Engineer: The target is a CRP-like cAMP-binding protein from Kaistiaceae, possibly a single domain of it. Its sequence is: MDIFRALRALPLFEAFDEAELTTLAGLAKVRNFPSGAVLMSQGDFGTSMFVVTAGKARVTLHAPGGPKEIALLGPGEMAGEISLLTGATRTATVTAVGRLEAIEIDKATFGTIVAMRKPILERIAAVIEQRRAELGRVRQDAQAWRTGGFGYQELVAKMTQHYGR

The starting antibody Fv, numbered sequentially along each chain, is: VH: QVQLVESGAEVKKPGSSVKVSCKASGGSFSNYILSWVRQAPGRGLEWMGRFIPFLDTANYAQNFPGRVTITADKSTSTVYMELRSLTSDDTAVYYCARQVNQFTLGVWGQGTMVTVSS VL: AIRMTQSPSTLSASVGDRVTITCRASQTIEYGLAWYQQKPGKAPKLLIYDADSLSSGVPSRFSGSGSGTEFTLTISSLQPDDFATYYCQQDYNWREYTFGQGTRLEIK

Here is the predicted structure of the unmutated complex.
Amino acid sequence: MDIFRALRALPLFEAFDEAELTTLAGLAKVRNFPSGAVLMSQGDFGTSMFVVTAGKARVTLHAPGGPKEIALLGPGEMAGEISLLTGATRTATVTAVGRLEAIEIDKATFGTIVAMRKPILERIAAVIEQRRAELGRVRQDAQAWRTGGFGYQELVAKMTQHYGR
Amino acid sequence: QVQLVESGAEVKKPGSSVKVSCKASGGSFSNYILSWVRQAPGRGLEWMGRFIPFLDTANYAQNFPGRVTITADKSTSTVYMELRSLTSDDTAVYYCARQVNQFTLGVWGQGTMVTVSS
Amino acid sequence: AIRMTQSPSTLSASVGDRVTITCRASQTIEYGLAWYQQKPGKAPKLLIYDADSLSSGVPSRFSGSGSGTEFTLTISSLQPDDFATYYCQQDYNWREYTFGQGTRLEIK
Repeated sequence: MDIFRALRALPLFEAFDEAELTTLAGLAKVRNFPSGAVLMSQGDFGTSMFVVTAGKARVTLHAPGGPKEIALLGPGEMAGEISLLTGATRTATVTAVGRLEAIEIDKATFGTIVAMRKPILERIAAVIEQRRAELGRVRQDAQAWRTGGFGYQELVAKMTQHYGR
Repeated sequence: QVQLVESGAEVKKPGSSVKVSCKASGGSFSNYILSWVRQAPGRGLEWMGRFIPFLDTANYAQNFPGRVTITADKSTSTVYMELRSLTSDDTAVYYCARQVNQFTLGVWGQGTMVTVSS
Repeated sequence: AIRMTQSPSTLSASVGDRVTITCRASQTIEYGLAWYQQKPGKAPKLLIYDADSLSSGVPSRFSGSGSGTEFTLTISSLQPDDFATYYCQQDYNWREYTFGQGTRLEIK
């Protein structure tokens, strides 16, 4: 798998220049999850995001009567980016459906990129806000779990605090 | 609205290869995961593999080891399926299908008849 | 690979009948099942995805149910346009999609 090419094709990584993306791709890890494996649990602190490359992931919210499925994620879709970027708790539980392959990007990896270029956080926040607005219009019933409830200014502030100055 | 248009029917000799094209129109090509499915006359459907645009790669069903290559030309929004070392058992209609919601074969091409005979 | 077995292989019925076609998976596929309709000389048409979700433009007389290893497609009141071959397909194993062998629905 060419991690660099996969990440370059994704909206979140539009903010990264080629050198930053090369560094990120070199540090990112391909992970395999057996069916039923939990990638993240709602309410937990998380230090990674995942990009699905093969298989399915189920997104659920805690609800009376048991977990409520709000989305299925396939190749090219991502989860956990808000927790990675802001330090906020996970907004949903994500579980593998069948065998799942994903690219994992952890906080330490992402922090290396931030250290290379401090203005990148504002650009990332702008891309996230724009891409979420677009996705929100198309996938409105899942919008709340994807946004984490943060607007641009709050997102910049949270990311700056999370990764330091 | 996505539409899929396949190349025309082909007659091939055993031992040769065939390359079928599937042109996508409507929507963004980078979002289209395209599968190939074949159907021999009077038979059921058999999944052959798919092209995954954001990875710029394909994956293949186990029943076609080393015989199938799936490629794409993003500039023309076209996906190609090449099947090599043809035998009469490869006589079939070859469909391309877009995976809607990343999984489901929701939009289908019209099919390409490939006849393999000596 | 996950084997998908349909029953019956052929079904004869009259207009107005309630028809049920069964699909069984060789292992659990949870809700990862689609149903397709195919008429002679035509491409398959998606009817049902995720076991019970009706595809856009499909008449409400079609419904799907089941989970795990056993699934059904039901046509509540058969219409002349419904005489076709029906296939189930699992997408639980995303790496290796497999279809049932088909059920041919014929006019009685």

Where is the site?

Analyst: It spans the target's N-terminal helix around R5 and A6, strand and loop stretches at T53 to R58 and L72 to G76, and a loop at V97 to R99. All structures and binding outcomes here come from computation, not measurement.

Engineer: What does heavy-chain F54G + light-chain G32E do?

Analyst: It is strongly disfavored by the calculation. Heavy-chain F54 lies against target A6, L10, T53, P75 and G76, a largely nonpolar patch that glycine has no side chain to cover. Light-chain G32 only grazes target K56, so glutamate might crowd it. The variant has no reliable placement, and either edit could be responsible.

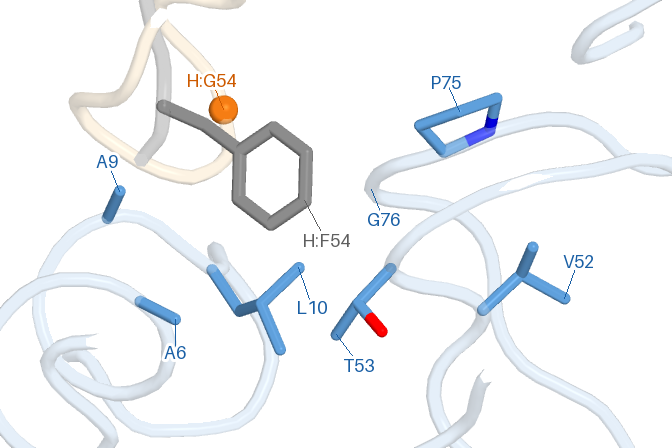
Heavy-chain F54G near target A6, L10 and P75, with the old side chain gray, the new one orange and target residues blue. Here and below, any dashes link polar atoms that lie close in one sampled model; the text goes by what most predictions agree on, which may be fewer bonds.

Engineer: And heavy-chain F54A + heavy-chain F103Y + light-chain Y92F?

Analyst: That is predicted to be severely deleterious, leaving the binding arrangement uncertain. Alanine removes the F54 ring. Heavy-chain F103, resting on target K56, L73 and G74, gains a hydroxyl that may be hard to accommodate. Light-chain Y92, which hydrogen-bonds to target S35 and the G98 backbone, loses its hydroxyl.

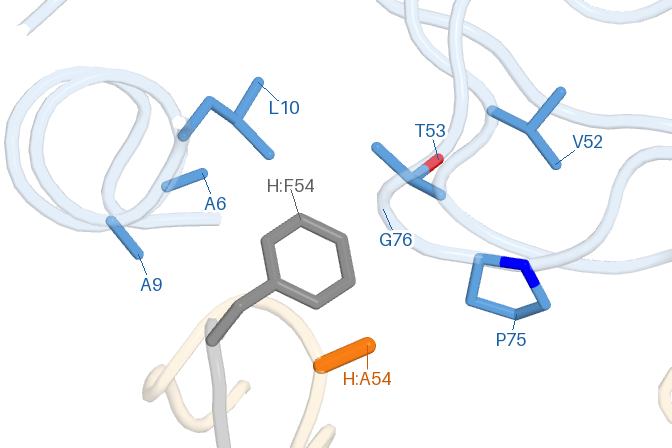
Heavy-chain F54A beside target A6, L10, T53 and P75.

Engineer: What about heavy-chain F103L + light-chain Y92M?

Analyst: The calculation strongly disfavors it and cannot place it with confidence. Both side chains remain hydrophobic, but the flat rings against target L73 and G74 and against V97 and G98 are gone. Shape may matter as well as hydrophobicity.

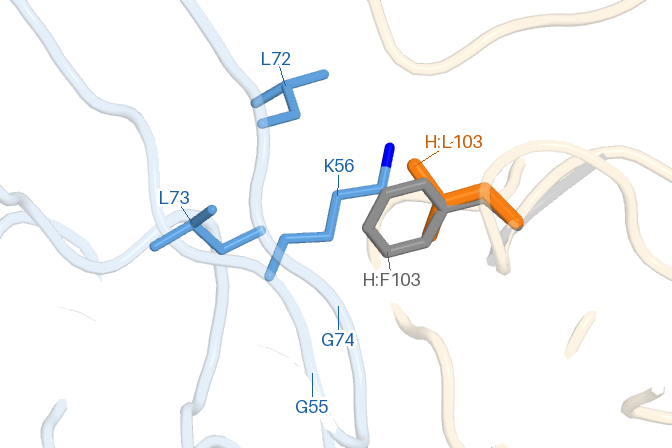
Heavy-chain F103L, laid onto the earlier pose, near target K56, L73 and G74.

Engineer: How does heavy-chain F54I + heavy-chain F103L + light-chain Y92L fare?

Analyst: It is heavily disfavored by the calculation, with no dependable pose. Branched aliphatic groups probably cover these target patches less well than the rings, though the step cannot show which loss matters most.

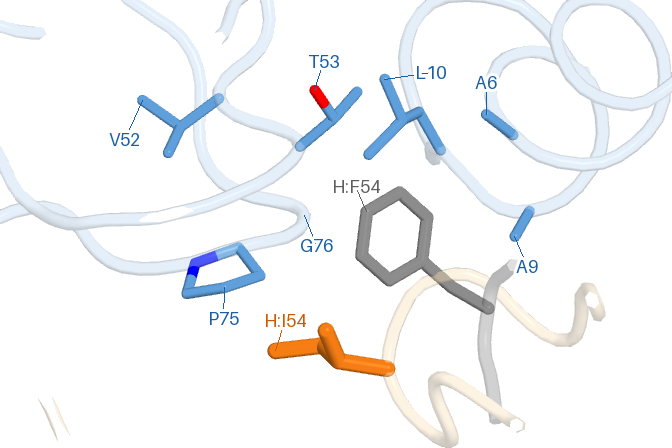
Heavy-chain F54I beside target A6, L10 and P75.

Engineer: What happens with heavy-chain T104S + light-chain N93D + light-chain W94Y?

Analyst: It is predicted to be highly deleterious. Light-chain W94 sits on target A54, G55 and P75, where tyrosine's hydroxyl might fit poorly. Heavy-chain T104 and light-chain N93 make no lasting target contact but could shape their loops. With the variant's position unresolved, the cause stays open.

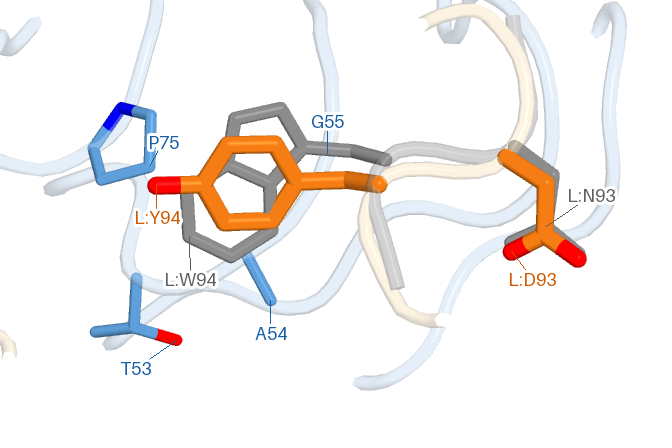
Light-chain W94Y + N93D, with target A54, G55 and P75.

Engineer: And light-chain Y92F + light-chain W94F?

Analyst: This pair is favored by the calculation and becomes the incumbent. Light-chain F92 gives up the hydrogen bonds to target S35 and G98 but still covers V97 and G98. Light-chain F94 retains the A54, G55 and P75 contacts, and heavy-chain I33 now reaches target P75. The rings seem more important than those hydrogen bonds, though neither edit is isolated.

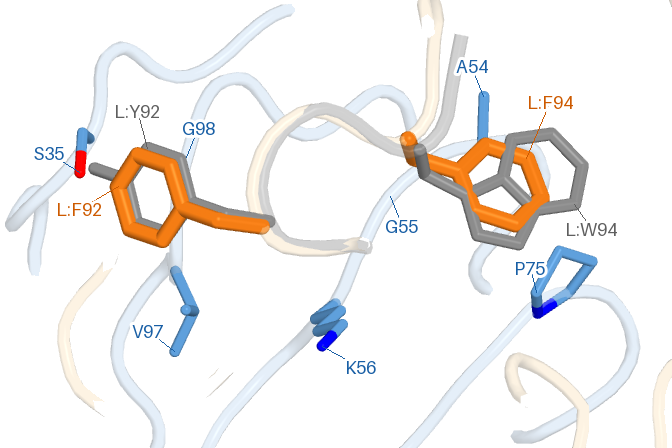
Light-chain Y92F + W94F, with target S35, A54, P75, V97 and G98.

Engineer: From there, what does heavy-chain I33S + heavy-chain F54H + heavy-chain F103L do?

Analyst: The calculation strongly disfavors it, and no clear pose emerges. Serine shortens the side chain touching target P75, histidine brings polarity to the A6 and L10 patch, and leucine replaces the ring along K56 and L72 to G74. Each could erode nonpolar contact.

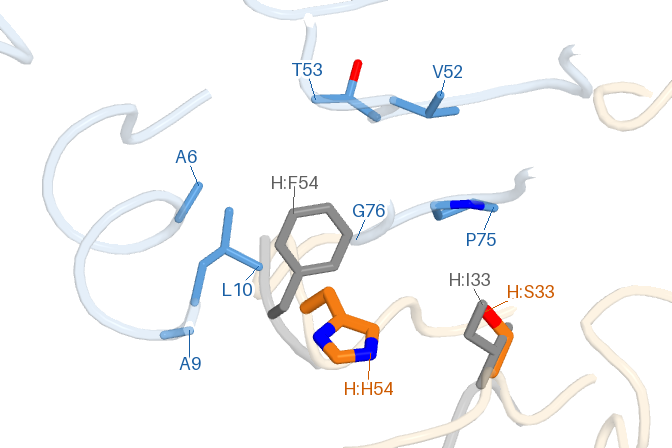
Heavy-chain F54H + I33S, laid onto the earlier pose, near target A6, L10 and P75.

Engineer: What about heavy-chain L55F + heavy-chain F103Y + light-chain D91T?

Analyst: It is predicted to be markedly deleterious, with no trustworthy placement. Light-chain D91 forms a salt bridge and a backbone hydrogen bond with target K56, and threonine lacks the charge for that bridge. The other edits add bulk beside target M1 and T53 and a hydroxyl near L73, so the charge cannot take sole blame.

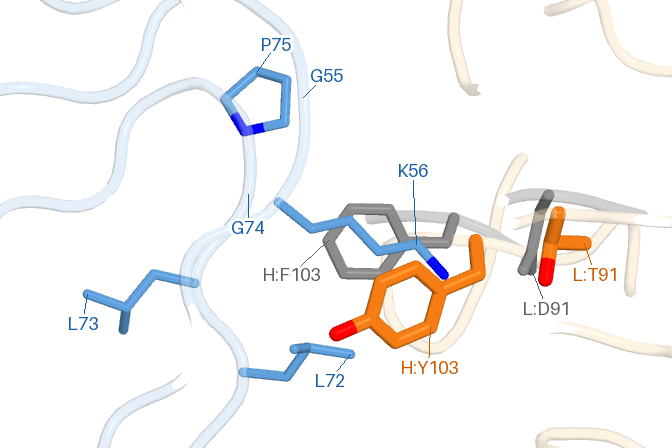
Heavy-chain F103Y + light-chain D91T, laid onto the earlier pose, near target K56, L73 and G74.

Engineer: How about heavy-chain F103P + light-chain G32R?

Analyst: That is strongly disfavored by the calculation, and its pose is uncertain. Proline removes the aromatic face and constrains the CDR-H3 backbone. Arginine adds bulk and positive charge where glycine just skims target K56, plausibly causing repulsion.

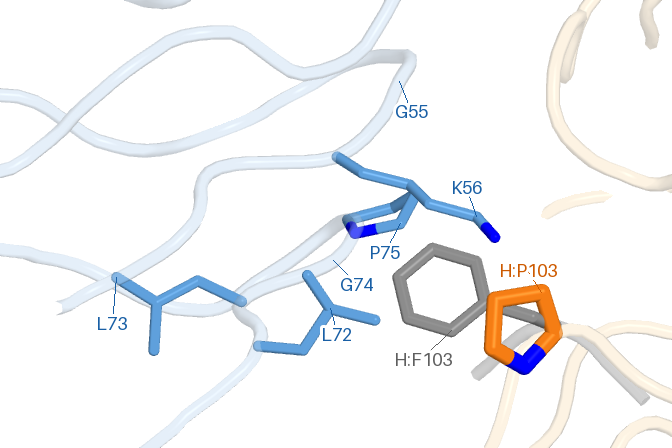
Heavy-chain F103P, laid onto the earlier pose, near target K56 and L72 to P75.

Engineer: What comes of heavy-chain T104Q + light-chain Y31E + light-chain F94W?

Analyst: It is predicted to be beneficial and becomes the incumbent. Light-chain Y31 has no steady target contact, whereas E31 forms a salt bridge with target R58, alongside light-chain E30. The restored W94 covers the same A54, G55 and P75, heavy-chain position 104 still has no lasting contact, and light-chain D91 loses its backbone hydrogen bond to K56. The new bridge is a plausible source of the gain, but it is not tested alone.

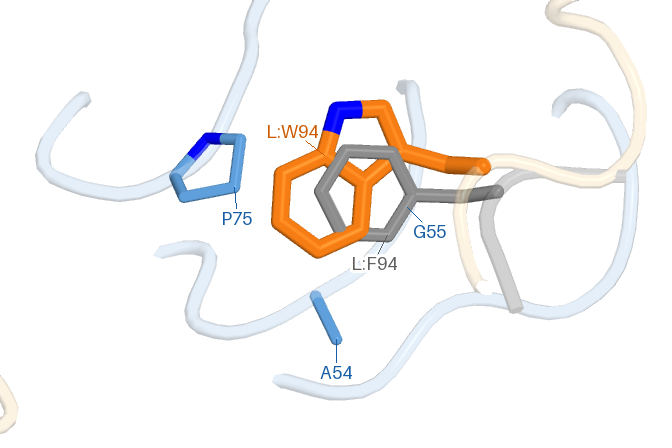
Light-chain F94W against target A54, G55 and P75.

Engineer: And heavy-chain Q102T + light-chain W94F?

Analyst: The calculation disfavors it. The shorter threonine still touches target G74 but loses glutamine's hydrogen bond to the P75 backbone. Light-chain F94 keeps tryptophan's partners and appears in an earlier favored step, so the lost bond is the likelier explanation, although the smaller ring may contribute.

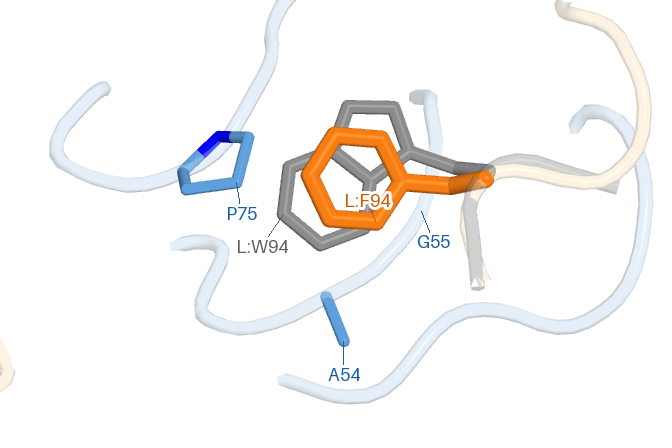
Light-chain W94F against target A54, G55 and P75.

Engineer: What does light-chain D50N + light-chain R95L do?

Analyst: It is predicted to be about neutral, so the incumbent stays. Either residue at light-chain position 50 only brushes target L72. Leucine keeps arginine's contact with target R99, shedding both a backbone hydrogen bond and a like-charge clash, which may offset each other. Light-chain D91 also regains its backbone hydrogen bond to K56.

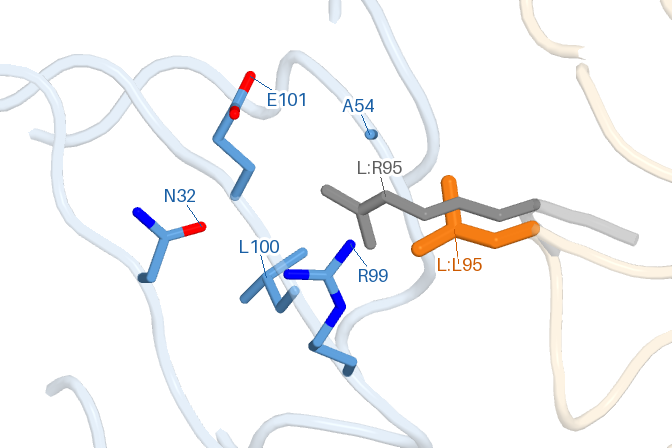
Light-chain R95L near target R99, L100 and E101.

Engineer: What about light-chain F92I + light-chain W94V?

Analyst: It is predicted to be severely deleterious, with no convincing placement. Smaller, beta-branched side chains replace the rings over target V97 and G98 and over A54, G55 and P75. Glycine leaves the target's backbone exposed, which probably suits a flat ring better.

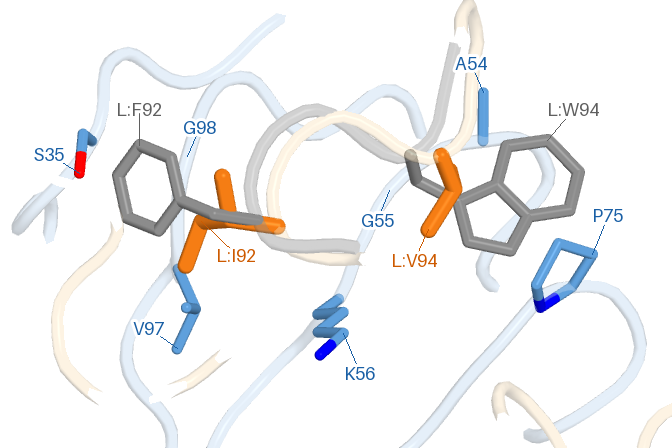
Light-chain W94V + F92I, with target A54, G55, P75, V97 and G98.

Engineer: And heavy-chain F54G + heavy-chain D56L + light-chain F92H?

Analyst: This is strongly disfavored by the calculation, and its pose is unresolved. Glycine strips the ring from the target's A6 and L10 patch, leucine cannot keep the salt bridge from D56 to target R5, and histidine puts a more polar ring by target V97. Any of these could contribute.

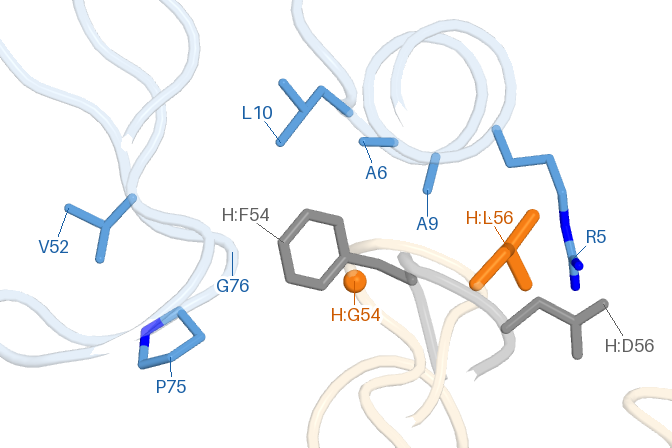
Heavy-chain F54G + D56L near target R5, A6, L10 and P75.

Engineer: Which design ranks best overall?

Analyst: The incumbent, which differs from the start by heavy-chain T104Q + light-chain Y31E + light-chain Y92F. It is favored over the start by the calculation, and its predicted interface is moderately confident. Its sequence is: VH: QVQLVESGAEVKKPGSSVKVSCKASGGSFSNYILSWVRQAPGRGLEWMGRFIPFLDTANYAQNFPGRVTITADKSTSTVYMELRSLTSDDTAVYYCARQVNQFQLGVWGQGTMVTVSS VL: AIRMTQSPSTLSASVGDRVTITCRASQTIEEGLAWYQQKPGKAPKLLIYDADSLSSGVPSRFSGSGSGTEFTLTISSLQPDDFATYYCQQDFNWREYTFGQGTRLEIK

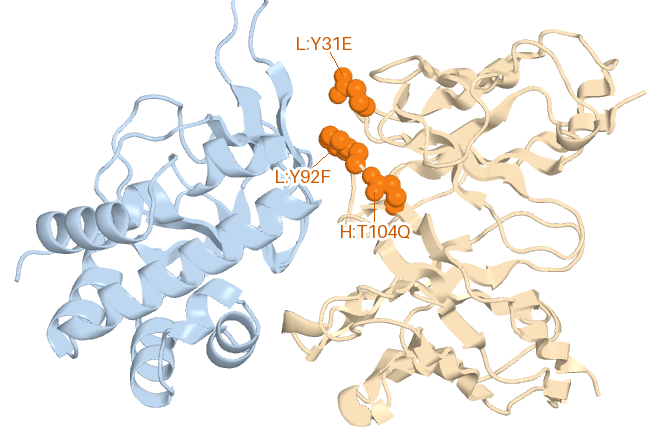
The final complex, with the target pale blue, the binder pale orange and side chains that differ from the start as orange spheres.

Engineer: So what does this target want from a binder?

Analyst: The predictions favor aromatic faces on its nonpolar and glycine-bearing patches: phenylalanine at heavy-chain 54 and 103 and light-chain 92, and tryptophan or phenylalanine at light-chain 94. They favor acids facing its positive residues, with heavy-chain D56 at target R5, light-chain D91 at K56, and light-chain E30 and E31 at R58. Heavy-chain Q102 appears worth keeping for its reach to the P75 backbone, while light-chain 50 and 95 seem more tolerant.

The predictions argue against small, aliphatic or more polar replacements for those rings, against removing the acids, and against large charged residues at light-chain 32. Because every step combines edits, each preference at a single position remains an inference.